# A minibinder against a MarR family regulator

The target is a DNA-binding MarR family transcriptional regulator from the Terrabacteria group.

Target sequence: MNSFKDDIAYALIQLIKEHRRQADEALKQLGLHAAQEFVLFLLWEEDGLSQSQLAARLKLELPTITKSVQRMERIGLVRRHVDEKDTRISRVYLTEAGRELYEPAMQVWKNLDARICLNMTELEQALFRRLLQQGLANLS

Starting design: GVKSEVEGVRDYVNNFGNDSPYDDDDYDVDDVKKMFDEVDRQLSKIAEKYPKSQYAIEFAQLQLDELEIDQGFFSLSEIKRKASDILSDLIAAL

Folding the sequences together gives this model.
């Protein structure tokens, strides 16, 4: 009987889990609840996404996204507006406060990237990135 | 047996945070991470004691890891329900 712990997928999940834990801790210092930076990043790229579009991009159910947006709205990071042409559509916009958090939140991710690469040569880092990209392409 | 010991882990999850003044939507993520660590620790001990169940237990541990990665999107009640469901599926598989 094989142990899943020997699989590459297990190693990836452990790395992602630890990255998530470290990002959440650092982002807490910015007043962000865990995972809120993903909504922030999507809206920075494209403001005014509907809650349905956010759910689709994050591969989450609509009620889950609605709760996350409500939390962000309560603390002033986003605001919601009903679409003019279809009142069933709720669109989400960054506030000025939300926009101001983008760069610090991105810096948390950049710092973690640098930490992941500690004790790797430049060649090892390039190979690691290429192999991850190849694995993703194979599953896409 | 192995089922009753996993039921004990599920009871731990179901009772987590019941005595705390957590807001369901603003719980302390660090405390939830500690819950996941304790569940993992208990499941690892059970797997050592019952080697024939090791595969099923490790699969549940993987599912719990995946839940933890996404926990920030969920309320505390949803996290507990999802973790409890994973443990219930494990019990049914044993």
């Amino acid at each position: 009987m094989n142990s899943f712990k020997d699989d590459i997928a297990y190693a990836l999940i452990q790395l992602i889990k630890e990255h998530r834990r470290q990002a959440d801790e650092a982002l807490k210092q910015l007043g962000l609840h865990a995972a809120q930076e993903f909504v922030l990043f999507l809206l920075w790229e494209e403001d005014g996404l509907s809650q349905s579009q956010l759910a689709a991009r994050l591969k989450l159910e609509l009620p889950t996204i609605t709760k996350s947006v409500q939390r962000m709205e309560r603390i002033g990071l986003v605001r919601r507006h009903v679409d003019e042409k279809d009142t069933r559509i709720s669109r989400v916009y960054l506030t000025e406060a939300g926009r101001e958090l983008y760069e610090p939140a991105m810096q948390v991710w950049k710092n973690l990237d640098a930490r992941i690469c500690l004790n790797m040569t430049e060649l090892e880092q390039a190979l690691f990135r290429r192999l991850l990209q190849q694995g993703l392409a194979n599953l896409s | 047996g192995v089922k009753s010991e996993v039921e004990g882990v599920r009871d731990y999850v179901n009772n987590f945070g019941n005595d705390s003044p957590y807001d369901d939507d603003d719980y302390d993520v660090d405390d939830v991470k500690k819950m996941f660590d304790e569940v993992d620790r208990q499941l690892s001990k059970i797997a050592e004691k019952y080697p024939k169940s090791q595969y099923a237990i490790e699969f549940a541990q993987l599912q719990l890891d995946e839940l933890e990665i996404d926990q920030g999107f969920f309320s505390l009640s949803e996290i507990k329900r999802k973790a409890s469901d994973i443990l219930s599926d494990l019990i049914a598989a044993l």

The 94-residue binder lays helix 3 along the target's first helix, with L62 and I69 against target I13 and I16, and D65 reaching target Q14 and K17. Binder F73 meets a hydrophobic patch around target F38 and L60, while helix 2 faces target R21 and K28.

All structures and binding effects here are computed, not measured. Each candidate is built on the best design so far, called the parent.

## Y to E at position 55, Q to F at position 71

For this variant, the interface is predicted to bind better, and both changes are carried forward. Binder Y55 packs on target F4, which E55 only grazes. Binder E58 now rests on F4 and forms a salt bridge with target K5, giving up a hydrogen bond to target S3. Neither Q71 nor F71 holds a steady contact, and the gain cannot be assigned to either change alone.

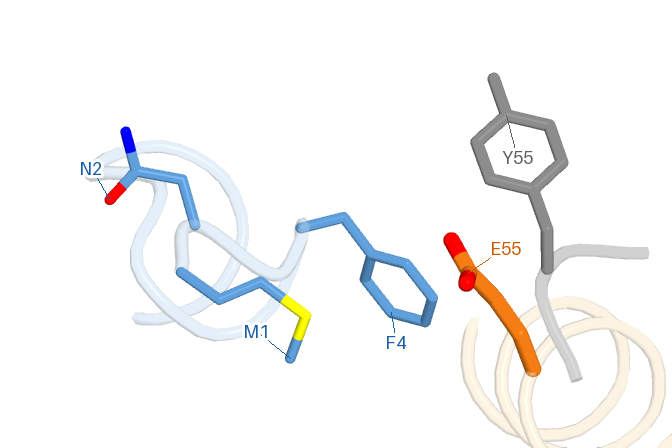
Y to E at position 55 beside target M1, N2 and F4, with the old side chain gray, the new one orange and target residues blue. Here and below, any dashes link polar atoms that lie close in one sampled model; a bond that most other predictions lack is treated as absent in the text.

## I to Q at position 69, S to K at position 75

Against the target, this form is predicted to perform far worse than the parent. Binder I69 packs on target I16 and K17, and S75 brushes target K67. The candidate cannot be placed reliably, so its contacts are unknown. A polar group on a hydrophobic surface and a lysine near another lysine are both plausible costs.

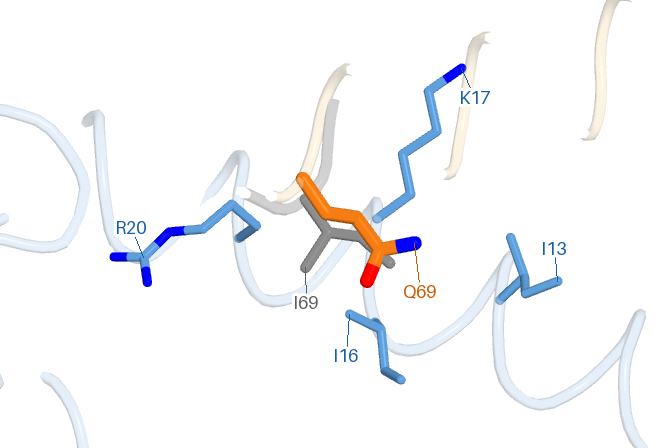
I to Q at position 69, with target I13, I16, K17 and R20.

## E to Q at position 66

Carrying this change, the modelled complex appears about as stable as the parent's. Both helix 3 side chains lie against target I13, suggesting that this contact does not need the charge.

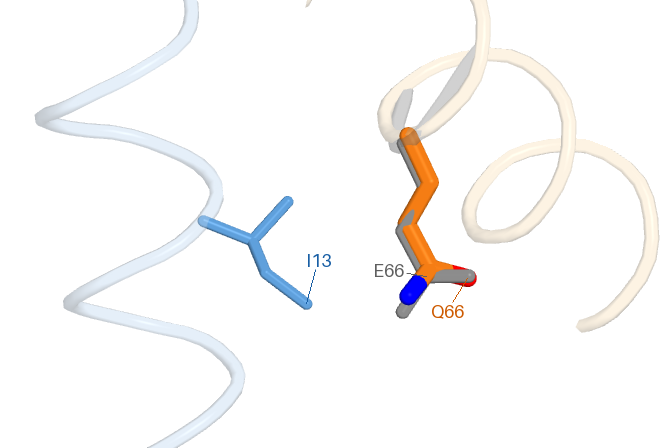
E to Q at position 66, with target I13.

## K to Y at position 33

Set against the parent, this variant shows superior predicted binding and becomes the new parent. On helix 2, K33 hydrogen-bonds to the backbone of target R21, and both packs and forms a salt bridge with target D24. Y33 keeps the backbone bond and the packing, hydrogen-bonds to D24, and also lies against R21. The broad ring with its polar tip probably outweighs the losses, which include binder E68's salt bridge with R21.

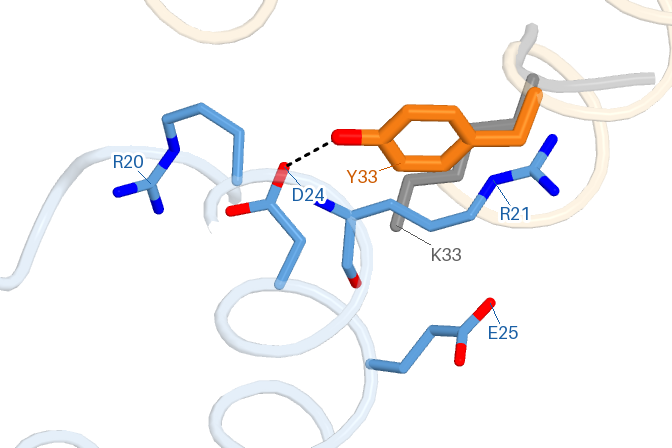
K to Y at position 33, with target R20, R21, D24 and E25.

## I to L at position 69

This change impairs predicted binding. Binder I69 covers target I13, I16 and K17 in this parent. L69 keeps the latter two and gains a backbone hydrogen bond to target R20, but leaves I13, while binder Y33 loses its bond to target R21. Since the side chains are isomers, shape is the likely issue.

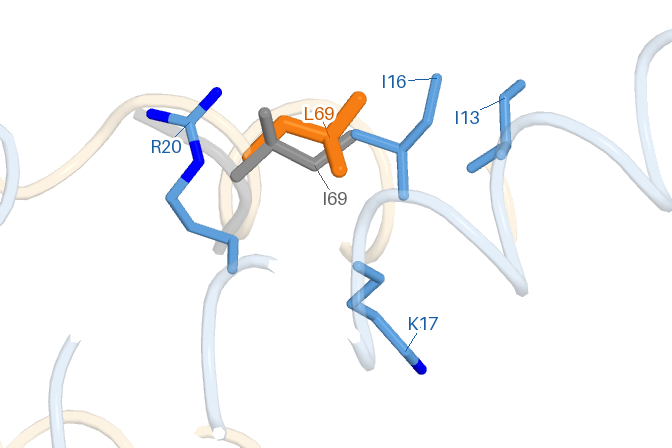
I to L at position 69, with target I13, I16, K17 and R20.

## D to E at position 25

For this variant, predicted affinity stays about level. Either acid in this binder loop forms a salt bridge with target K67. The longer glutamate also packs on that lysine, without evident benefit.

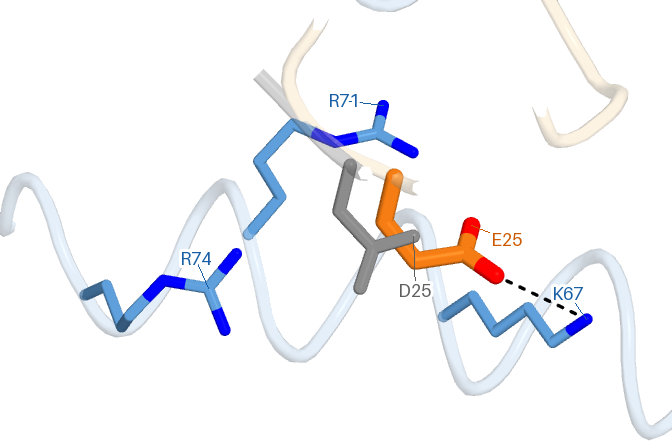
D to E at position 25, with target K67, R71 and R74.

## D to N at position 65, E to S at position 68

With these changes, the interface is predicted to bind far worse. Binder N65 keeps the hydrogen bond to target Q14 and the packing on target K17, but cannot form D65's salt bridge with K17. Binder E68 also packs on K17, which the short S68 hardly reaches. Removing both acids beside this lysine probably explains the drop, though their shares are unknown.

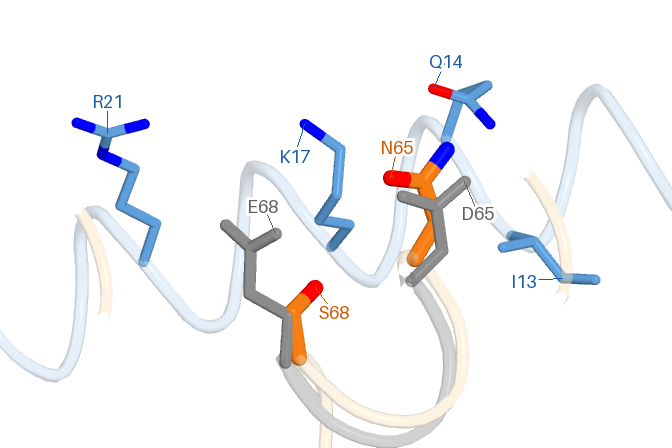
D to N at position 65 and E to S at position 68, with target I13, Q14, K17 and R21.

## I to Q at position 69

Against the target, this form is expected to perform far worse than the parent. Binder Q69 still lies on target I16 and K17, but replaces packing on target I13 with a hydrogen bond to its backbone. Binder Y33 again loses its bond to target R21. Taken with the leucine result, this suggests that the site favors both isoleucine's shape and its nonpolar surface.

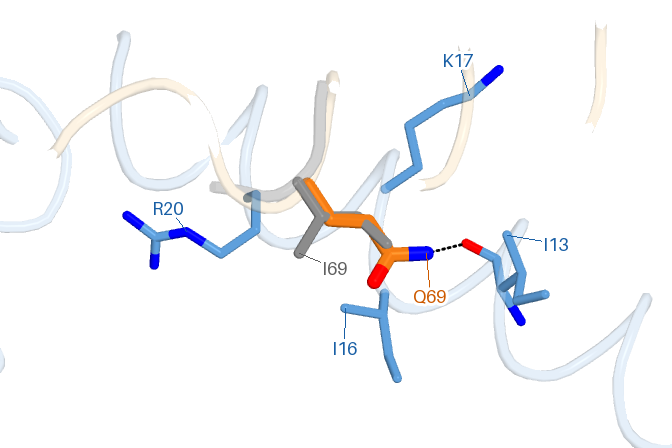
I to Q at position 69, with target I13, I16, K17 and R20.

## F to Y at position 73

With this change, the modelled complex appears about as stable as the parent's. Binder Y73 keeps F73's packing on target A35, L60 and T64, but leaves target F38. The Y33 bond to target R21 and the I69 contact with target I13 also lapse, so those losses alone may not explain the results at position 69.

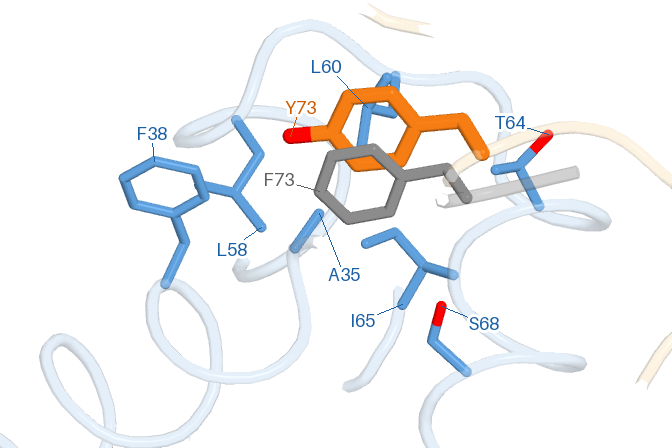
F to Y at position 73, with target residues including A35, F38, L60 and T64.

## F to W at position 59

This variant's predicted binding is essentially indistinguishable from the parent's. Binder F59 only skims target F4, whereas the larger W59 packs against it. Extra aromatic contact here seems to add little.

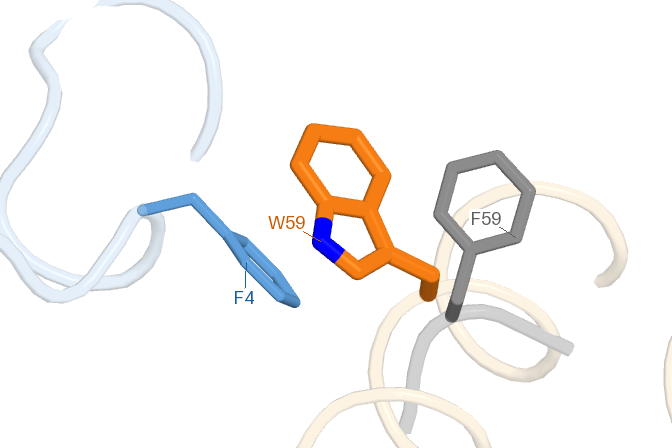
F to W at position 59, with target F4.

## Y to L at position 33, F to Y at position 59

Together these changes weaken predicted binding. Binder L33 still packs on target R21, but loses tyrosine's hydrogen bonds and its contact with target D24. Binder Y59 gains packing on target F4, and E68 regains its salt bridge with R21. Because position 59 tolerates tryptophan, the leucine is the likelier cause, though it is not tested alone.

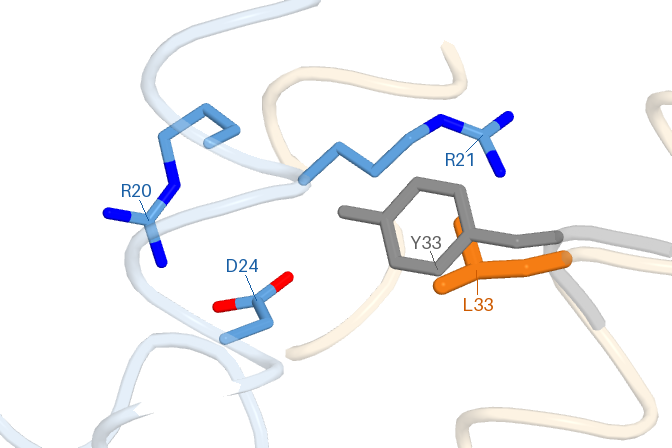
Y to L at position 33, with target R20, R21 and D24.

## Y to L at position 27, L to F at position 62

For this variant, predicted affinity falls. In the binder's loop, Y27 rests on target H33, which L27 scarcely reaches. F62 touches the same target residues as L62: F4, Y10 and I13. The cost could come from the lost ring contact, a poorer fit of the bulkier F62, or both.

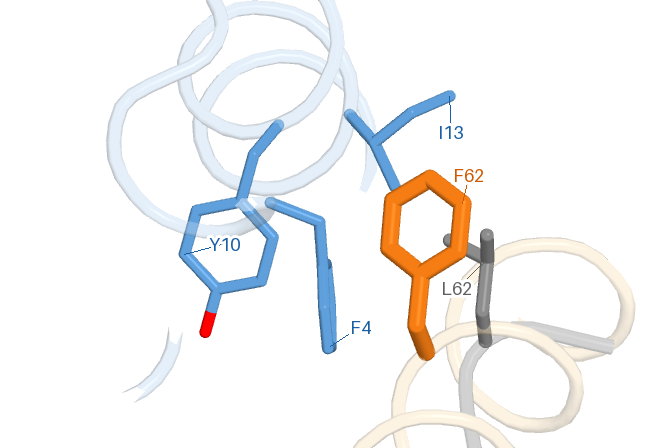
L to F at position 62, with target F4, Y10 and I13.

## F to Y at position 71

For this variant, the interface is predicted to bind much as before. Binder F71 lightly touches target D24, while Y71 hydrogen-bonds to it and packs on target A34. The contacts do not explain why no gain follows.

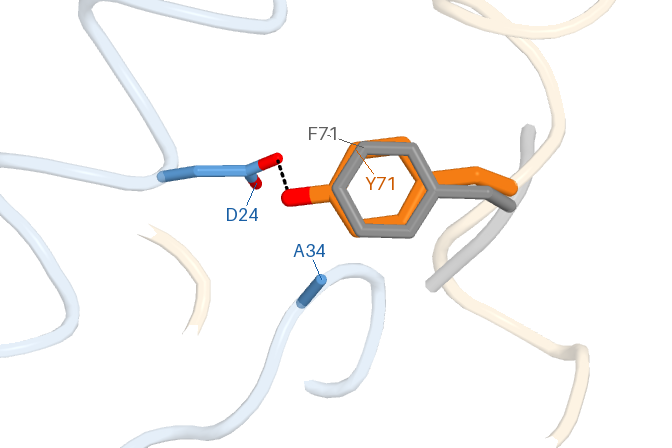
F to Y at position 71, with target D24 and A34.

## F to H at position 73

Against the target, this form is predicted to perform on a par with the parent. The smaller, more polar binder H73 stays on target L60 and T64 but leaves target A35 and F38. As with tyrosine, a ring against L60 and T64 may be enough.

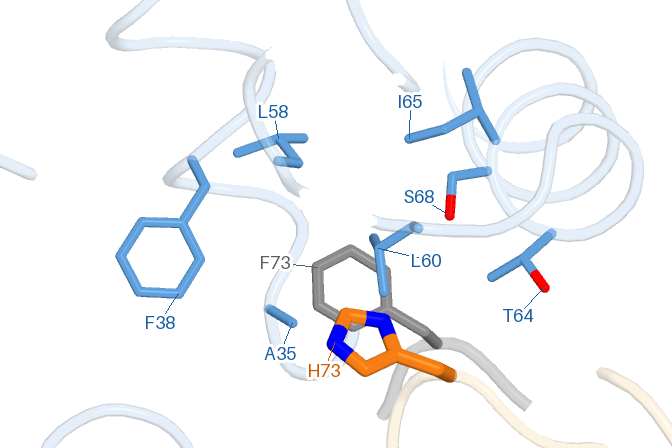
F to H at position 73, with target residues including A35, F38, L60 and T64.

## D to L at position 25, D to L at position 65

Carrying these changes, the modelled complex appears far less stable than the parent's. Binder L25 packs on target K67 and R71 but forfeits the salt bridge with K67. Binder L65 packs on target I13 and K17 but forms neither the hydrogen bond to target Q14 nor the salt bridge with K17. Nonpolar contact seems a poor substitute for these pairings, even with a new bridge from binder D23 to target R74.

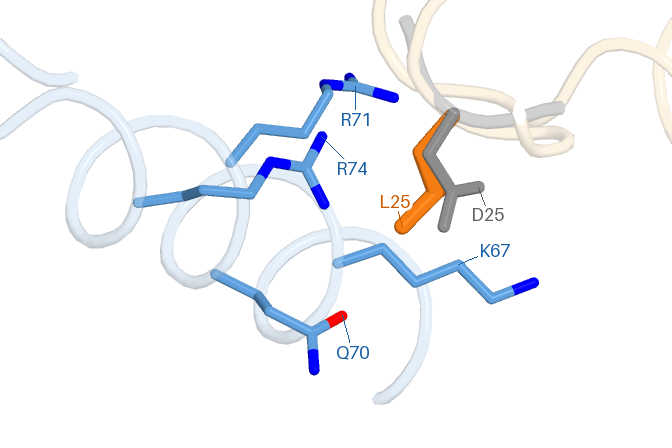
D to L at position 25, with target K67, Q70, R71 and R74.

## E to K at position 68, G to Q at position 72

Compared with the parent, this variant shows inferior predicted binding. Binder K68 packs on target K17 as E68 does, but brings a like charge close to it. Where binder G72 makes only glancing contact, Q72 packs on target R20, D24 and A34 and hydrogen-bonds to D24. Binder Y27 shifts from target H33 to A34. Repulsion and crowding are both possible causes.

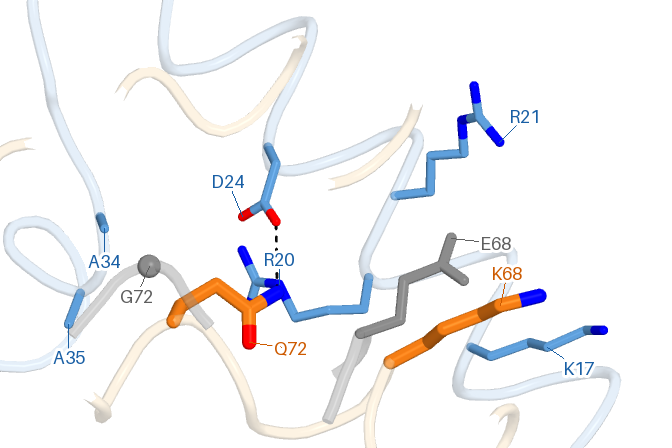
G to Q at position 72 and E to K at position 68, with target residues including K17, R20, D24 and A34.

## The final design and what the target favors

The best design carries Y to E at position 55, Q to F at position 71 and K to Y at position 33. It is predicted to bind far better than the start, with a confidently modelled interface.

Final design: GVKSEVEGVRDYVNNFGNDSPYDDDDYDVDDVYKMFDEVDRQLSKIAEKYPKSQEAIEFAQLQLDELEIDFGFFSLSEIKRKASDILSDLIAAL

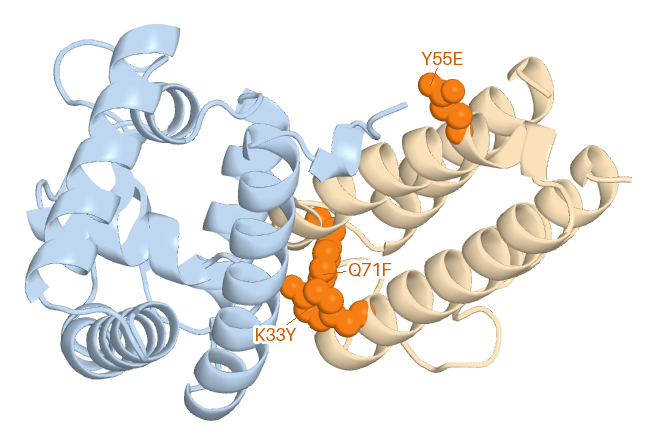
The whole final complex, with the target pale blue, the binder pale orange and side chains that differ from the start as orange spheres.

The predictions favor isoleucine at binder position 69, against target I13, I16 and K17, and tyrosine at 33, combining packing with hydrogen bonds at target R21 and D24. They also favor acids facing the target's lysines: D65 and E68 by K17, and either D or E at 25 by K67. The case for keeping those acids, like that for binder Y27 and L62, rests on paired changes.

Binder position 73 accepts F, Y or H, position 59 accepts F or W, position 71 accepts F or Y, and position 66 accepts E or Q. Added contacts alone do not ensure a predicted gain. The models argue against leucine or glutamine at 69, and against neutralizing or reversing the negative charge around target K17.